Scientist: The target is a DUF6883 domain-containing protein from Methylobacterium: MHRLLAVGDYLPDVHCPLVKVTGYLLSPDPRVDGQGKRAFFEAFGFKREHPGALISALEIHGVENPVVRCRKDEWGFYWECSGPLKCPNGREPTVKTVWILRPGQEIPSLVTAVPD

The starting minibinder is: QSFFKELYKEVFKGYIEMMEEALEKGDMEELANTVEQIVEVFDEYEIKALIKILKERFENDKEKLELIIKFFKEYEEKKKEEENQ

Predicted starting complex, target first:
């Protein structure tokens, strides 16, 4: 069960919303990308025009890499996963993905993803 | 300090700067566009976290805060109407 998972465990399922990729991680507005996230993902071959590649890569990342940090509070359950991200250019940079399970939801959703 | 608040300060950093710049310029179209981007991308819980951050950031400028909240209410209502179609 997601709510009982600890550091070293694996999330059984995660969801990366399309709008999180197209509107945040690969946002066309350079001011949104203050941490260079779009530049990072584009450097490894992800393209905003084909968002399914990043969606799939992040969802795979979230279940194939162990939880390295977890937290619970009134907003829900939080997990960070760290490990290689499988990219279109064949490289596998270390990435941290952040997932949250809200009260009443069954599958954690992506908060953010950053180079680790 | 709330762990989730610090997380969302980082997530929303660029958006907050965009809203601040729009307000300083009096550019209401830019402010509205920024709020619309946020409402399209983030869920209601993430927006509530953002509102908590904004309340602290604008604690000494309630007029600007009320304007921002008004835009969020308007765009969230529009989004709900579209989802019910």
């Amino acid at each position: 069960m997601h709510r009982l998972l600890a550091v070293g465990d694996y999330l059984p399922d995660v969801h990366c919303p399309l709008v999180k990729v197209t509107g945040y991680l690969l946002s066309p507005d350079p001011r949104v990308d203050g941490q260079g996230k779009r530049a990072f993902f584009e450097a490894f071959g992800f393209k905003r025009e084909h968002p399914g590649a990043l969606i799939s890569a992040l969802e795979i990342h979230g279940v194939e890499n162990p939880v390295v940090r977890c937290r619970k509070d009134e907003w829900g359950f939080y997990w960070e996963c760290s490990g290689p991200l499988k990219c279109p250019n064949g490289r596998e940079p270390t990435v941290k993905t952040v997932w949250i399970l809200r009260p009443g939801q069954e599958i954690p959703s992506l908060v953010t993803a950053v180079p680790d | 300090q709330s762990f989730f608040k610090e997380l969302y300060k980082e997530v929303f950093k660029g958006y907050i700067e965009m809203m601040e710049e729009a307000l300083e310029k009096g550019d209401m179209e830019e402010l509205a566009n920024t709020v619309e981007q946020i409402v399209e991308v983030f869920d209601e819980y993430e927006i509530k976290a953002l509102i908590k951050i904004l309340k602290e950031r604008f604690e000494n400028d309630k007029e600007k805060l009320e304007l921002i909240i008004k835009f969020f209410k308007e765009y969230e209502e529009k989004k709900k109407e579209e989802e019910n179609q």

Where do they meet?

Colleague: Binder helix 1 runs from the target's strands, around Y78 and V111, to its helical residues Y24 and V32. Helices 2 and 3 and their connecting loop reach target K20, G23, W75 and R102. All structures and mutation effects here are inferred by computation, not measured.

Scientist: The first trial is F3Y+Y8R+E40D. F3 rests on target R69, R71 and Y78, Y8 touches V111 and hydrogen-bonds to R102, and E40 grazes V19. What happens?

Colleague: It is expected to hurt badly. Y3 hydrogen-bonds to target E80 and K96, while R8 turns to D73 and Y78. Losing the aromatic ring against target V111 may be the cost.

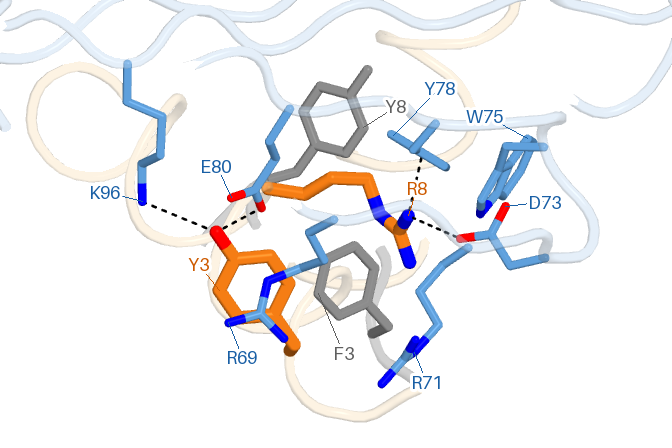
F3Y and Y8R near target D73, Y78 and E80, with old side chains gray, new ones orange and target residues blue. Each close-up shows one of several predicted models, with close polar atoms joined by dashes; a bond that most other predictions lack is treated as absent in the text.

Scientist: What about F3W+V41I+E46L? V41 sits against target K20 and G23, and E46 forms a salt bridge with K20.

Colleague: Expect this to hurt greatly. W3 reaches target E80, but I41 loses K20, and leucine cannot replace the salt bridge, a plausible cause.

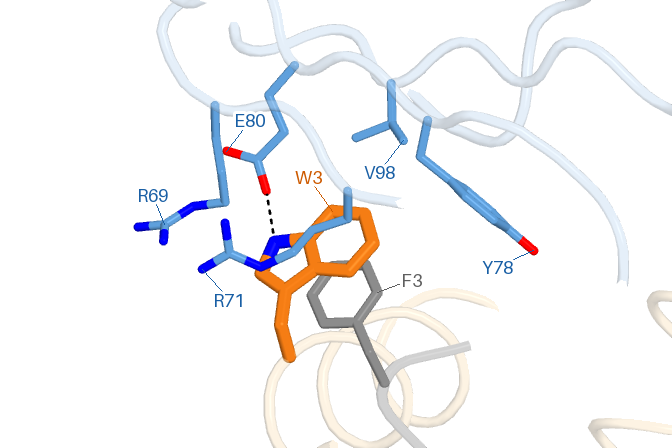
F3W beside target R71, Y78 and E80.

Scientist: And M18A+E40M+V41Q? M18 lies against target R31 and V32.

Colleague: The set is expected to hurt considerably. A18 loses target V32, Q41 keeps only G23, and M40 finds no steady partner. Reduced nonpolar contact may explain it.

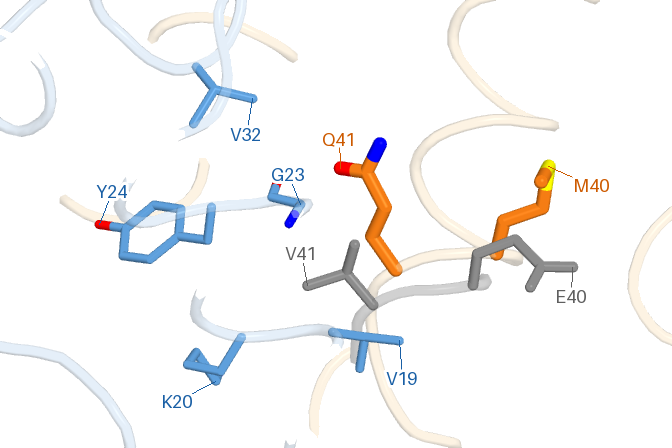
V41Q and E40M near target V19, K20 and G23.

Scientist: Take F4T+E21D+Q37N+K52E. F4 contacts target D73, W75, Y78 and I100. E21 pairs with R31, Q37 brushes D29 and V32, and K52 leans on W75.

Colleague: Little change is expected, and the parent sequence stays. T4 hydrogen-bonds to target D73 and Y78, perhaps compensating for the missing ring, while the other three largely lose contact.

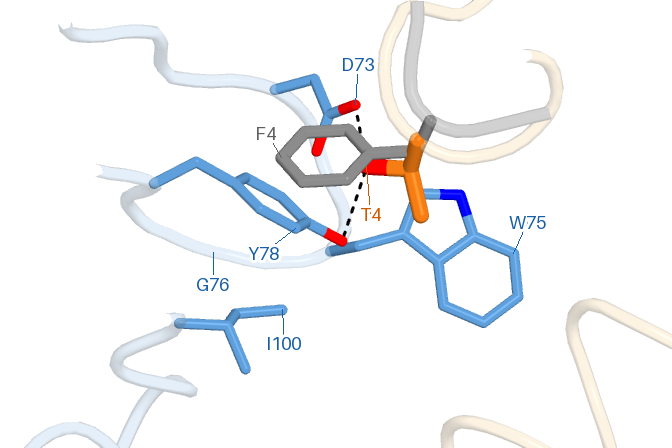
F4T among target D73, W75 and Y78.

Scientist: How about E10Y+E30Q+D43Q+E46I? E10 hydrogen-bonds to target Q35, and the others form salt bridges with R31, R102 and K20, respectively.

Colleague: That is expected to hurt severely, with no reliable binding arrangement predicted. Removing four acids probably leaves this positively charged surface poorly matched.

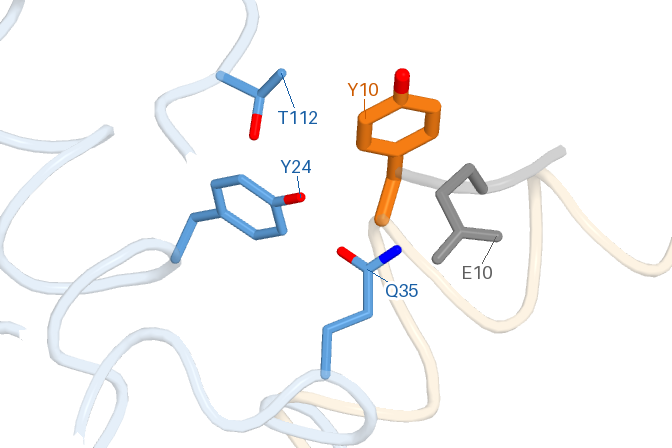
E10Y, overlaid on the parent sequence's pose, near target Y24, Q35 and T112.

Scientist: What of F3Y+F4G+E46D+A49M? F3 and F4 flank target Y78, E46 pairs with K20, and A49 hardly reaches W75.

Colleague: These are expected to help, and all four enter the parent sequence. Y3 hydrogen-bonds to target E80, D46 pairs with R102, and M49 covers W75. The G4 backbone and binder S2 both bond to target D73, so glycine may allow a closer approach. No mutation can be credited alone.

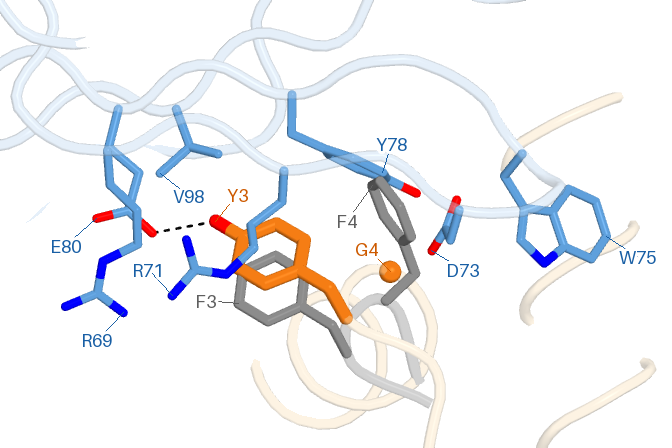
F3Y and F4G near target D73, Y78 and E80.

Scientist: Now L7Y+M18L+E40K. L7 nestles against target Y78, V98 and V111, M18 touches R31, and E40 skims V19.

Colleague: The expected effect is neutral, so none is kept. L18 adds target V32, and Y7 gains a hydrogen bond to E80 as binder Y3 loses its own, apparently an even trade.

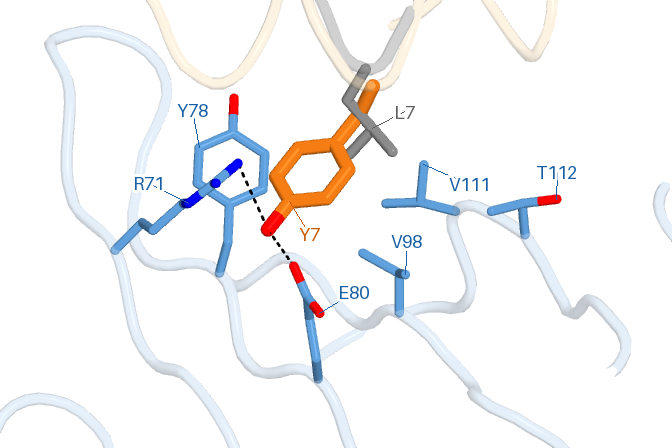
L7Y beside target Y78, E80 and V98.

Scientist: And E10L+E30Q+D46N+K48E? The three acids engage target Q35, R31 and R102, and K48 rests on W75.

Colleague: This combination is expected to hurt. E48 still touches target W75, but the Q35 hydrogen bond and both salt bridges disappear. Asparagine resembles aspartate in shape, suggesting that charge matters at binder position 46.

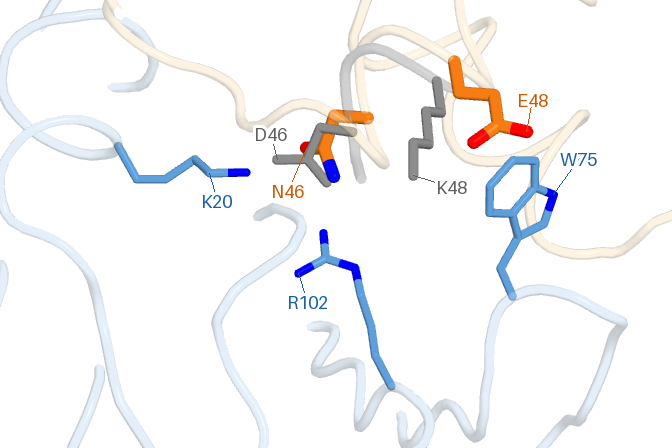
D46N and K48E near target K20, W75 and R102.

Scientist: Consider L7I+V41L+Y45L. L7 has its three nonpolar partners, V41 meets target G23, and Y45 touches R102.

Colleague: They are expected to hurt substantially. L41 and L45 keep those contacts, but I7 retains only target V111, and binder D43 loses its salt bridge. Isoleucine branches nearer the backbone and may fit poorly.

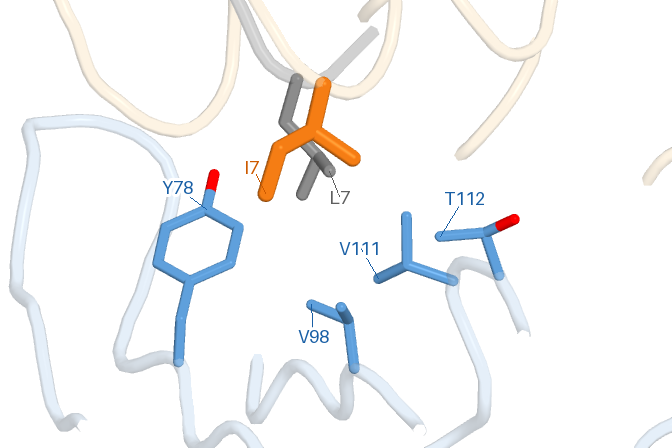
L7I near target Y78, V98 and V111.

Scientist: What about L7E+Q37R+E40Y+D43W? Q37 and E40 are peripheral, L7 covers target V98, and D43 pairs with R102.

Colleague: Expect it to hurt sharply; the complex cannot be placed with confidence. A charge on a nonpolar patch and a lost salt bridge are both plausible causes.

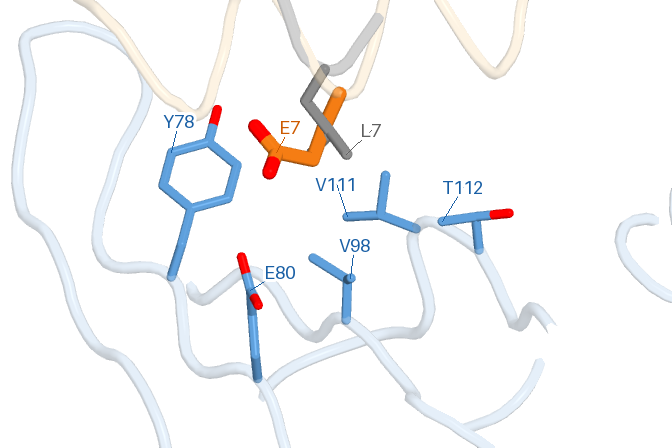
L7E near target Y78, V98 and V111.

Scientist: Next is G14E+Y15W+D46E. G14 scarcely touches target R31, Y15 contacts V32 and bonds to the G23 backbone, and D46 pairs with R102.

Colleague: The trio is expected to help and joins the parent sequence. E14 lies along target R31, V32, G34 and Q35, bonding to the Q35 backbone. W15 covers target Y24 and V32, and the longer E46 reaches both K20 and R102. Together these seem to outweigh the lost hydrogen bonds from binder positions 8 and 15.

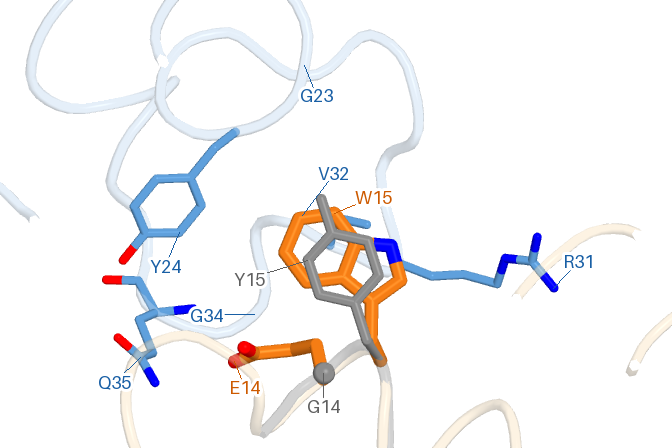
G14E and Y15W near target Y24, V32 and Q35.

Scientist: Then Y3S+V11A+K13H+E46K? Y3 contacts target R71, Y78 and E80, V11 touches Y24, K13 grazes Q35, and E46 bridges K20 and R102.

Colleague: It is expected to hurt heavily, and no dependable pose emerges. Smaller side chains probably sacrifice packing, while K46 would face two positive charges.

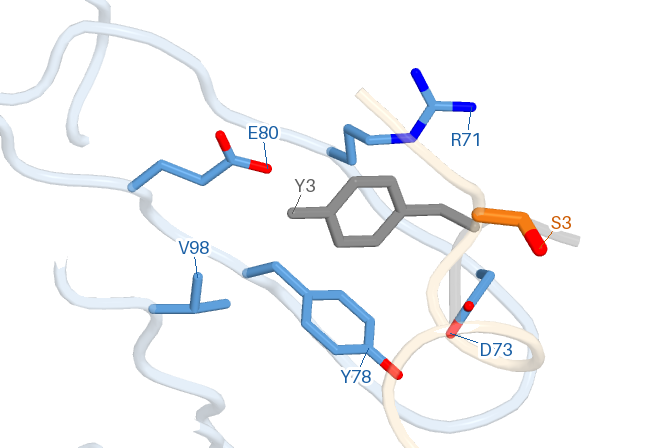
Y3S near target R71, Y78 and E80.

Scientist: How does Y8V+V11F+V41L+E46Y fare? The old residues meet target V111, Y24, G23 and the K20/R102 pair, respectively.

Colleague: Those are expected to hurt a great deal. F11 adds target K20, but V8 loses steady contact, and Y46 offers only hydrogen bonds, to K20 and the L110 backbone. These are probably poor substitutes for two salt bridges.

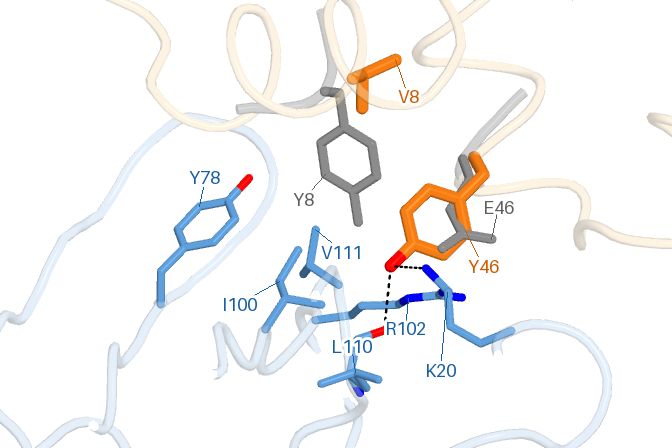
E46Y and Y8V near target K20, R102 and V111.

Scientist: And Y3I+E14S+M18R+M49W? Y3 bonds to target E80, E14 spans R31, V32, G34 and Q35, M18 touches R31, and M49 covers W75.

Colleague: Expect them to hurt markedly. W49 keeps target W75, but I3 cannot bond to E80, and S14 retains only V32. R18 pairs with target D29 yet sits near R31, which may repel it.

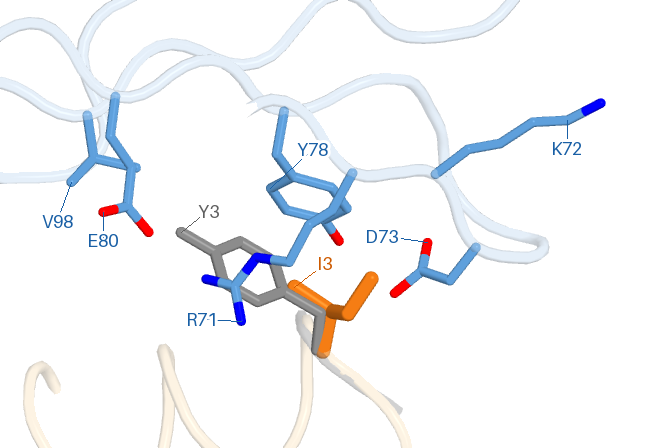
Y3I beside target R71, Y78 and E80.

Scientist: What about S2H+G4R+K13H+Q37I? S2 and G4 hydrogen-bond to target D73, K13 brushes Q35, and Q37 now bonds to D29.

Colleague: On balance, this is expected to hurt. R4 forms salt bridges with target D73 and E74, but H2 and I37 lose their partners, as does binder E10 at Q35. Those lost hydrogen bonds may outweigh the gain.

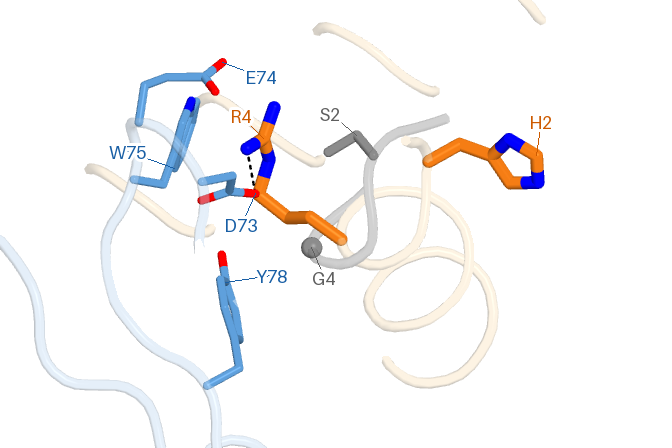
G4R and S2H near target D73, E74 and W75.

Scientist: Take E14N+E30Q+Y45K. E14 bonds to the target's Q35 backbone and E30 pairs with R31. Y45 touches R102 and W75, bonding to the latter's backbone.

Colleague: No real difference is expected, so the parent sequence stands. N14 bonds to the backbone of target R31 and V32, and K45 keeps R102. The salt bridge from binder E30 appears dispensable here.

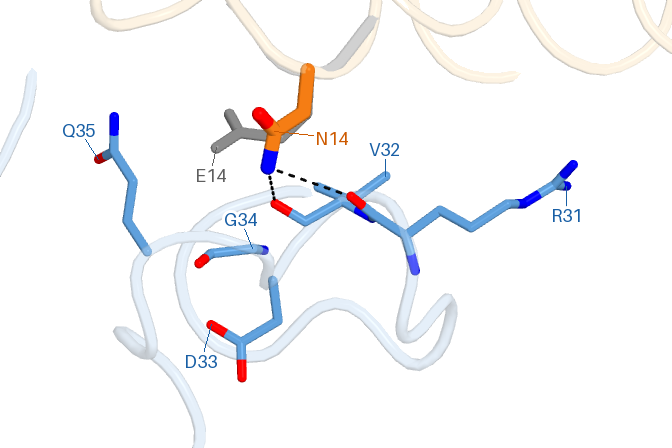
E14N beside target R31, V32 and Q35.

Scientist: And E40Y+Y45N+K52R? E40 barely reaches target V19, while Y45 and K52 both touch W75.

Colleague: This is expected to leave things about level and is not adopted. Y40 settles on target V19 and R52 pairs with E74, perhaps offsetting N45's loss of W75 and binder E46's loss of R102.

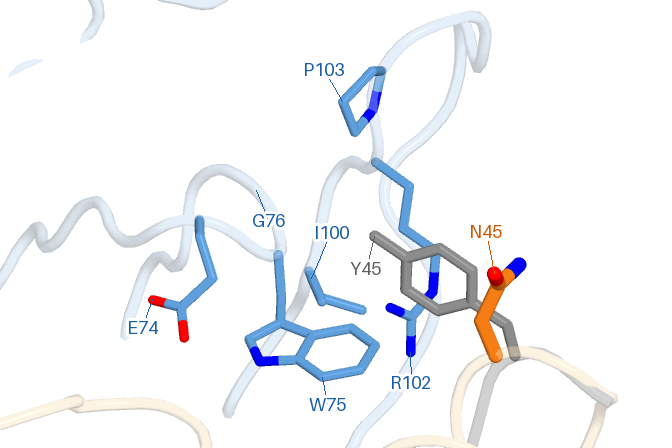
Y45N near target W75 and R102.

Scientist: Which design comes out best?

Colleague: The parent sequence carrying F3Y+F4G+G14E+Y15W+A49M, with position 46 back at glutamate, has a confidently predicted interface: QSYGKELYKEVFKEWIEMMEEALEKGDMEELANTVEQIVEVFDEYEIKMLIKILKERFENDKEKLELIIKFFKEYEEKKKEEENQ

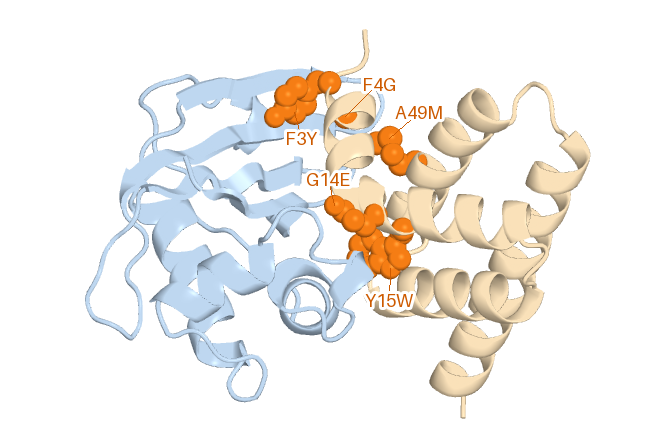
The final complex, with the target pale blue, the binder pale orange and side chains that differ from the start as orange spheres.

Scientist: So what does this target want?

Colleague: The predictions favor binder acids at 43 and 46, facing target R102 and K20. Along helix 1, they favor tyrosine at 3 for target E80, a small residue at 4 beside D73, and polar side chains at 10 and 14 near Q35. Nonpolar contact comes from binder L7 and Y8 on the target's strands, V11 and W15 on Y24, and M49 on W75. Binder positions 30, 45 and 52 look more tolerant.

The predictions argue against removing those acids, replacing binder Y8, putting isoleucine or glutamate at 7, or enlarging V41 opposite target G23. Since every trial combines mutations, each of these preferences remains an inference.